Designing a minibinder against a RelE/ParE family toxin

How can a small protein cover exposed hydrocarbon and also accommodate the charges beside it? The target, a type II toxin-antitoxin system RelE/ParE family toxin from Duganella, poses this problem at a helical site where aromatic and aliphatic side chains lie among acidic and basic ones.

Target sequence: MSNPSGTSAKCTIRWSSPAEAAMRKTLDHIFLQDPFAAAMVKKRLTAALDVISLQPNIGTPARTKSPRRFPIPKTGHVIEYRFAGNQVVITRWARHAQVRKL

Starting binder, 94 residues: SDEEEMAQAIQAILDVLKESGNKKAEKDFEKILKFMAKAKGDKKLTKKYVNELVKLMKKNRGNKQLTDLLYDFFAVIAEVKDWPKVVEKWLKSQ

Predicted complex (target, then binder):
Amino acid sequence: MSNPSGTSAKCTIRWSSPAEAAMRKTLDHIFLQDPFAAAMVKKRLTAALDVISLQPNIGTPARTKSPRRFPIPKTGHVIEYRFAGNQVVITRWARHAQVRKL
Amino acid sequence: SDEEEMAQAIQAILDVLKESGNKKAEKDFEKILKFMAKAKGDKKLTKKYVNELVKLMKKNRGNKQLTDLLYDFFAVIAEVKDWPKVVEKWLKSQ
């Protein structure tokens, strides 16, 4: 039988505590204003993590090749992550505008 | 199917609420389901169930498992056609 465990497996996705807290704070804030919008942001985040778990090199590398950045489509947010071995660690959750200073 | 998707979403929330031991939150969610089944497109009743689910979320902010499931529940509500009837069918099957 074809054995998925014998091929390229999904990477494990983990969150640093600060990145998870920031993500949840954002989702909670959106939820209080429009729970359907929060649901859509979470759905797009989940889809982005699924893509990264299968293709961890897909994010744009920094100059030092870590961390990588992945804009979450249609949410105005970006995640940064490190990838080593079979593990992805989400290290930052930010609005796309936060990386642009006035 | 829509019926399976809604049933899975409802049961996941109930299971987490039961595991938490928070019987008031469990009863509150069951009341919200009964109200949702009666909504039938009434705009006033539609705003009420949303407000009640937001209240449930606020009272349970520390429960990450529950908050994730509530986000998913709103996604299911947005995607399931005639969700009030689907919720009603689920309630009758209990």

All structures and outcomes here are model predictions, untested by experiment.

The binder meets the site with helices 3 and 4. Target Leu27, Phe31, Leu32, Pro35, Phe36, Ala38 and Ala39 offer nonpolar surface, while Arg24, Asp28, Lys42 and Lys43 offer charge. Each trial alters the best design so far and is compared with it, and a swap is carried forward only where stated.

Trial 1 makes p.Leu53Ile in binder helix 3, and predicted affinity is lower. Leucine has no steady target contact, whereas isoleucine packs against target Phe31. The added contact does not explain the loss, though a beta-branched side chain may suit the helix less well.

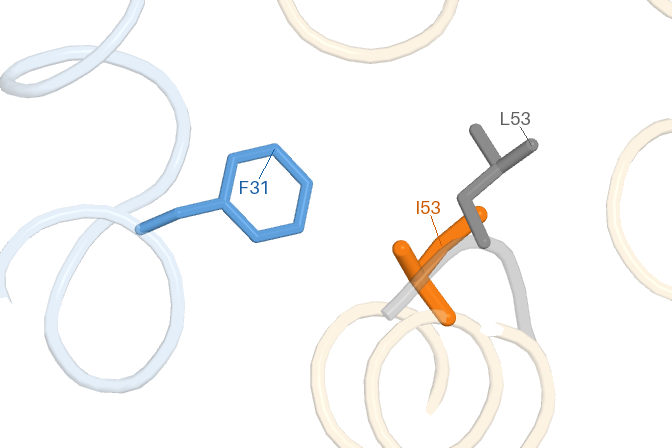
Binder p.Leu53Ile beside target Phe31, with the old side chain gray, the new one orange and target residues blue. Throughout, dashed lines are the polar contacts of just the one model drawn; the description keeps to bonds found in a majority of the models.

In trial 2, p.Phe74Pro in helix 4 is predicted to be neutral. Phenylalanine lies against target Phe31, Pro35 and Phe36, and proline trades Phe31 for Ala39. Binder Val54 gains target Leu32, while other packing is lost. Proline usually strains a helix, so the tie may reflect offsetting changes.

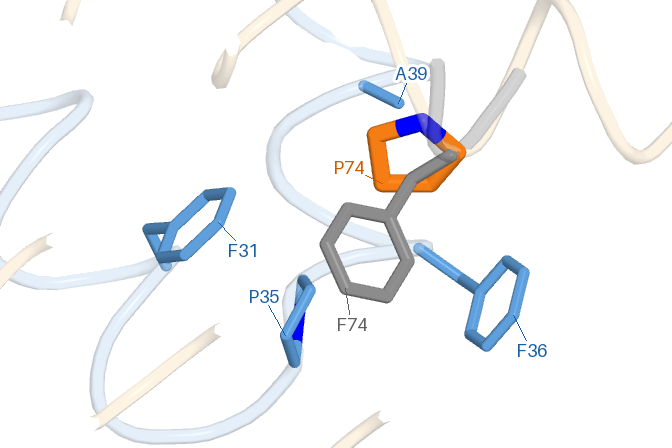
Binder p.Phe74Pro with target Phe31, Pro35, Phe36 and Ala39.

Trial 3 combines p.Leu53Phe with p.Asp68Gly in helix 4, and the modelled interface improves. Phe53 only grazes target Phe31, but binder Val54 and Leu70 gain packing on target Leu32 and Phe31, respectively. Glycine gives up aspartate's salt bridge to target Arg24 and most of its contact with Lys42. This trial alone cannot divide the credit, and both swaps are carried forward.

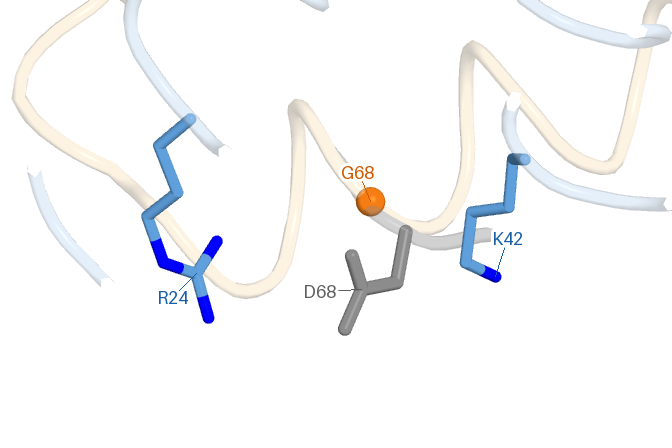
Binder p.Asp68Gly with target Arg24 and Lys42.

Trial 4, p.Met57Arg in helix 3, gives a poorer predicted binder. Arginine keeps methionine's contact with target Phe31 and adds a salt bridge to Asp28, while binder Ala78 loses target Phe36. The ion pair may not repay the cost of placing a charge beside nonpolar surface.

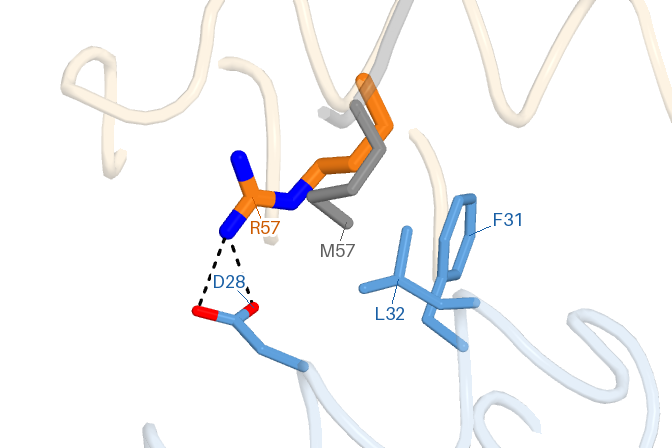
Binder p.Met57Arg with target Asp28, Phe31 and Leu32.

With p.Glu79Leu in helix 4, trial 5 is much less likely to bind, by the model. Glutamate forms a salt bridge with target Lys43, which leucine merely brushes. Packing on target Pro35 and Phe36 also recedes, suggesting that the charge pair anchors this end of the interface.

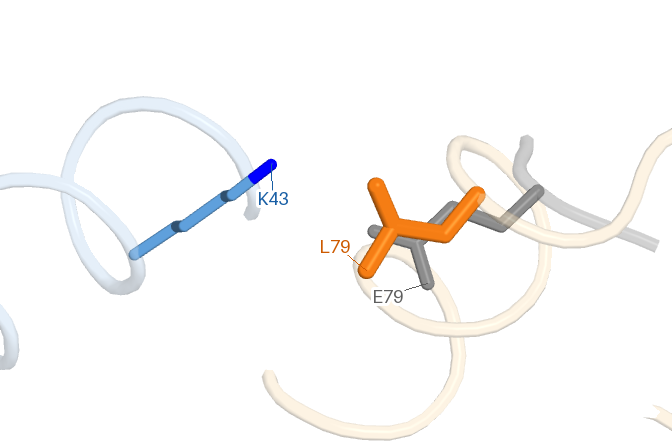
Binder p.Glu79Leu with target Lys43.

Trial 6 introduces p.Phe74Met, which is predicted to be strongly deleterious. Methionine touches the same target residues, Phe31, Pro35 and Phe36, but binder Val54, Lys58 and Leu70 each lose packing. A flexible chain may support its neighbours less well than a rigid ring.

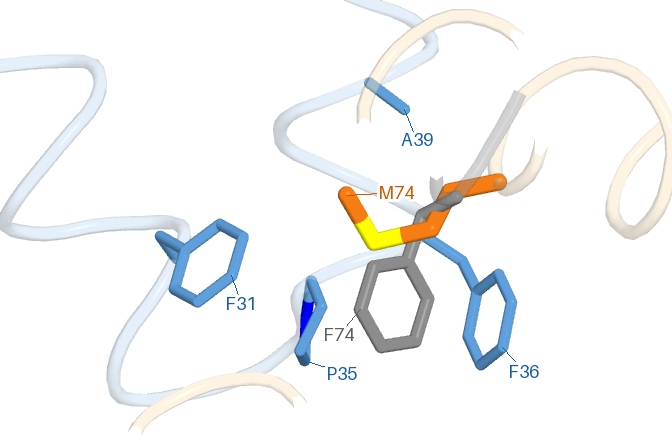
Binder p.Phe74Met with target Phe31, Pro35, Phe36 and Ala39.

In trial 7, p.Arg61Lys in the loop between helices 3 and 4 lowers predicted affinity. Arginine lightly touches target Asp28 and Leu32, whereas lysine has no steady partner. The charge is unchanged, so arginine's reach or broad guanidinium group may matter.

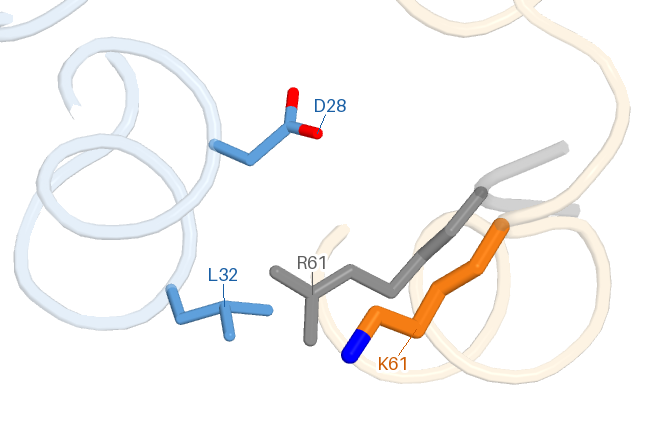
Binder p.Arg61Lys with target Asp28 and Leu32.

Trial 8 pairs p.Glu30Lys in helix 2 with p.Tyr71Leu in helix 4, and the modelled interface deteriorates. Binder position 30 has no steady target contact in either form. Leucine retains tyrosine's packing on target Leu27, Phe31 and Lys42 and adds Ala38, but loses the hydrogen bond to Asp28. Either swap could be responsible.

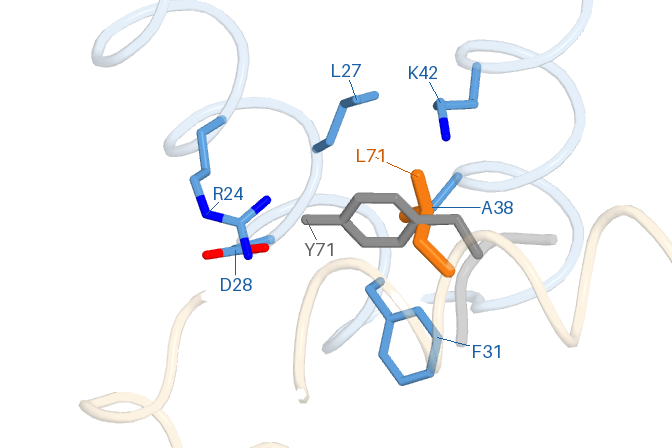
Binder p.Tyr71Leu, made alongside p.Glu30Lys, with target Arg24, Leu27, Asp28, Phe31, Ala38 and Lys42.

Trial 9 tests p.Tyr71Leu alone, and it is predicted to be deleterious. Again the hydrogen bond to target Asp28 disappears, and binder Ala78 leaves target Phe36. This swap therefore suffices for a loss, suggesting that a smaller, purely nonpolar side chain cannot do all of tyrosine's work.

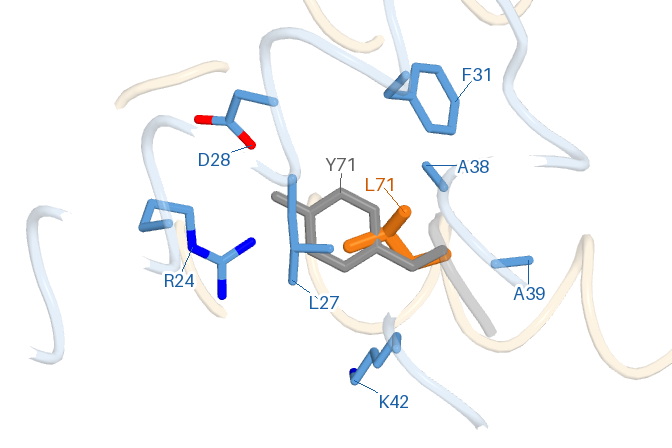
Binder p.Tyr71Leu with target Arg24, Leu27, Asp28, Phe31, Ala38, Ala39 and Lys42.

Trial 10 makes the reversion p.Gly68Asp, and predicted affinity is higher. Where glycine hardly reaches target Lys42, aspartate packs against it and restores the salt bridge to Arg24. Binder Lys64 also regains its pairing with target Glu20. The swap is kept, leaving Phe53 as the only difference from the start. The gain in trial 3 thus appears to come from Phe53, despite the glycine.

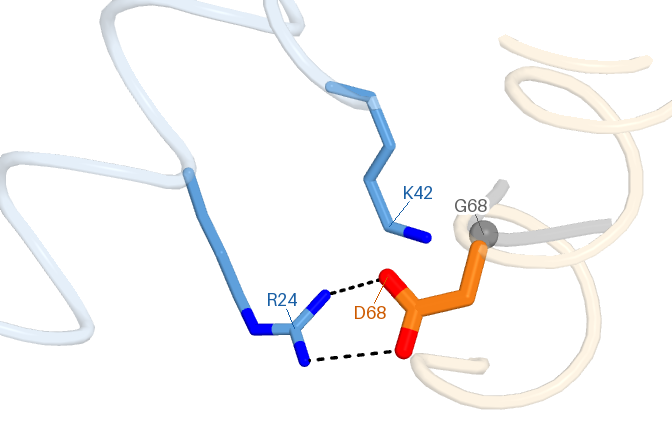
Binder p.Gly68Asp with target Arg24 and Lys42.

In trial 11, p.Tyr71Gln yields a far poorer predicted binder. Tyrosine now hydrogen-bonds to the backbone of target Asp28. Glutamine also bonds to Asp28 and touches Phe31, but abandons Leu27, Ala38 and Lys42, while binder Arg61 loses its salt bridge to target Asp28. Hydrogen bonding apparently cannot replace the ring's broad coverage.

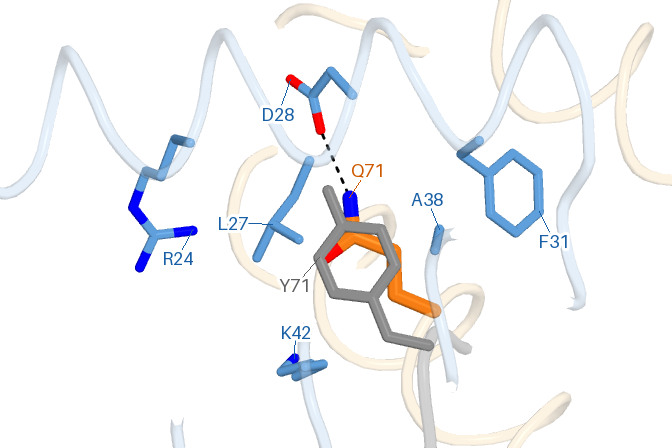
Binder p.Tyr71Gln with target Arg24, Leu27, Asp28, Phe31, Ala38 and Lys42.

Trial 12 joins p.Leu70Met and p.Glu79Pro, both in helix 4, and the modelled interface deteriorates sharply. Leucine's faint contact with target Phe31 and glutamate's salt bridge to Lys43 both vanish, as does the bridge from binder Asp68 to target Arg24. Proline may also distort the helix. The result fits trial 5, although neither swap is isolated.

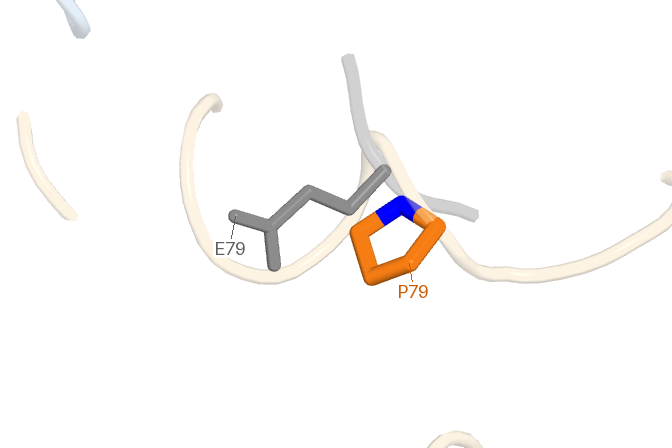
Binder p.Glu79Pro, with the old binder laid onto the new pose and no target residue close enough to draw.

Trial 13 combines p.Asp68Glu and p.Phe74Ile, and predicted affinity is much lower. The longer acid pairs with target Lys42 instead of Arg24, and binder Asp72 loses its own bridge to that lysine. Isoleucine keeps phenylalanine's partners and adds target Ala39. Rearranged charge pairs, altered packing or both could explain the loss.

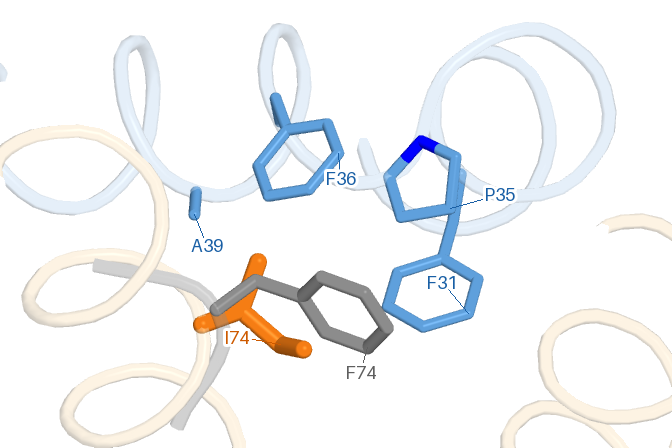
Binder p.Phe74Ile with target Phe31, Pro35, Phe36 and Ala39.

In trial 14, p.Val54Ala in helix 3 is predicted to be highly deleterious. Valine touches target Phe31 and Leu32, but alanine reaches only Phe31, and binder Arg61 loses packing on target Asp28. Removing two methyl groups plausibly leaves this nonpolar region underfilled.

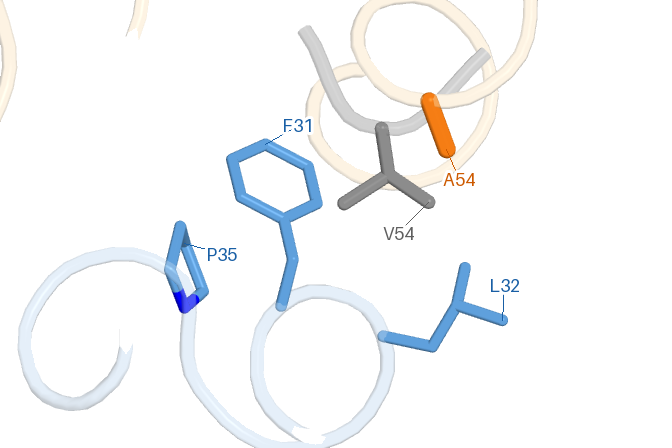
Binder p.Val54Ala with target Phe31, Leu32 and Pro35.

Trial 15, p.Met57Tyr, gives a better predicted binder. Methionine packs only against target Phe31, whereas tyrosine spans Asp28, Phe31 and Leu32 and hydrogen-bonds to Asp28. Binder Leu70 gains target Phe31, though Val54 loses its contacts with target Phe31 and Leu32. Unlike arginine, tyrosine engages the acid without adding charge, which may suit this mixed surface. The swap is carried forward.

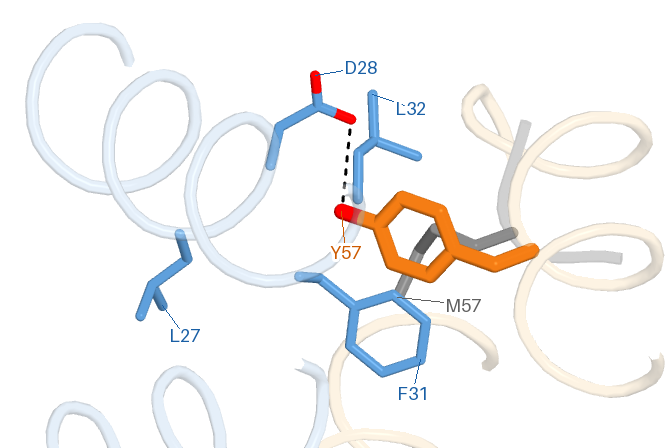
Binder p.Met57Tyr with target Leu27, Asp28, Phe31 and Leu32.

With p.Phe74Tyr, trial 16 is less likely to bind, by the model. The ring still meets target Phe31, Pro35 and Phe36, but binder Leu70 loses target Phe31. The added hydroxyl finds no hydrogen-bond partner on the target and may be costly in these nonpolar surroundings.

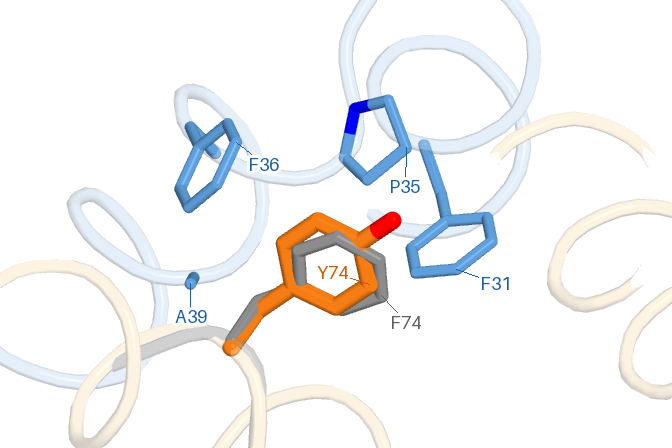
Binder p.Phe74Tyr with target Phe31, Pro35, Phe36 and Ala39.

Trial 17 makes p.Phe53Tyr, and predicted affinity falls steeply. Phenylalanine only skims target Phe31, while tyrosine packs against Phe31 and Pro35. Meanwhile binder Phe74 loses target Phe31, and binder Ala78 loses target Phe36. The new contacts may come at the expense of helix 4 packing.

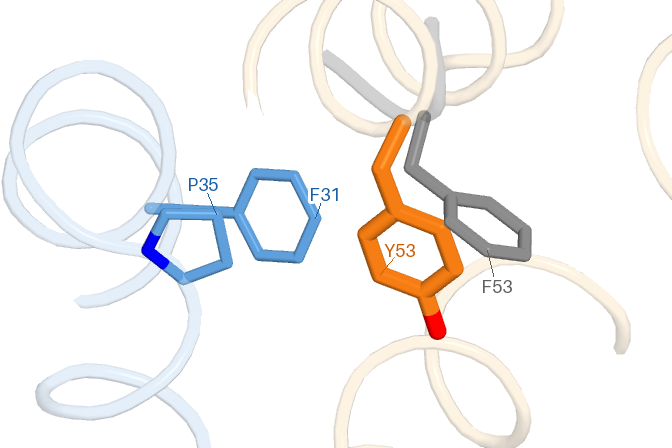
Binder p.Phe53Tyr with target Phe31 and Pro35.

The best design overall comes from trial 15 and differs from the start by p.Leu53Phe and p.Met57Tyr. It is a far better predicted binder than the start, and its interface is modelled with confidence.

Final binder: SDEEEMAQAIQAILDVLKESGNKKAEKDFEKILKFMAKAKGDKKLTKKYVNEFVKLYKKNRGNKQLTDLLYDFFAVIAEVKDWPKVVEKWLKSQ

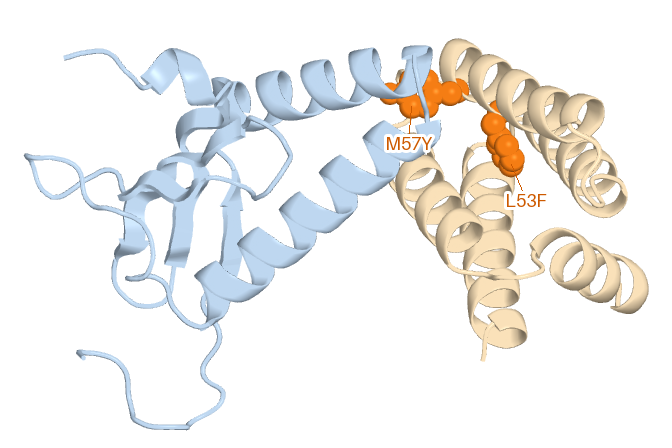
The final complex, with the target pale blue, the binder pale orange and the side chains that differ from the start as orange spheres.

For this target, the predictions favor nonpolar packing over Phe31, Leu32, Pro35 and Phe36. On the binder, that means valine over alanine at 54 and phenylalanine at 74, where only proline holds level, with support from Val50, Leu70, Ile77 and Ala78. Phenylalanine is also preferred at binder position 53, perhaps for an indirect packing role. Tyrosine suits binder positions 57 and 71, where nonpolar surface adjoins target Asp28.

Around this core, the predictions favor binder Arg61 facing target Asp28, and binder Asp68, Asp72 and Glu79 facing target Arg24, Lys42 and Lys43, respectively, although Asp72 is never itself varied. They argue against removing the acids at binder positions 68 and 79, adding hydroxyls at 53 or 74, placing arginine at 57, or shrinking 54 or 71. They also caution against prizing a new contact that comes with the loss of neighbouring ones.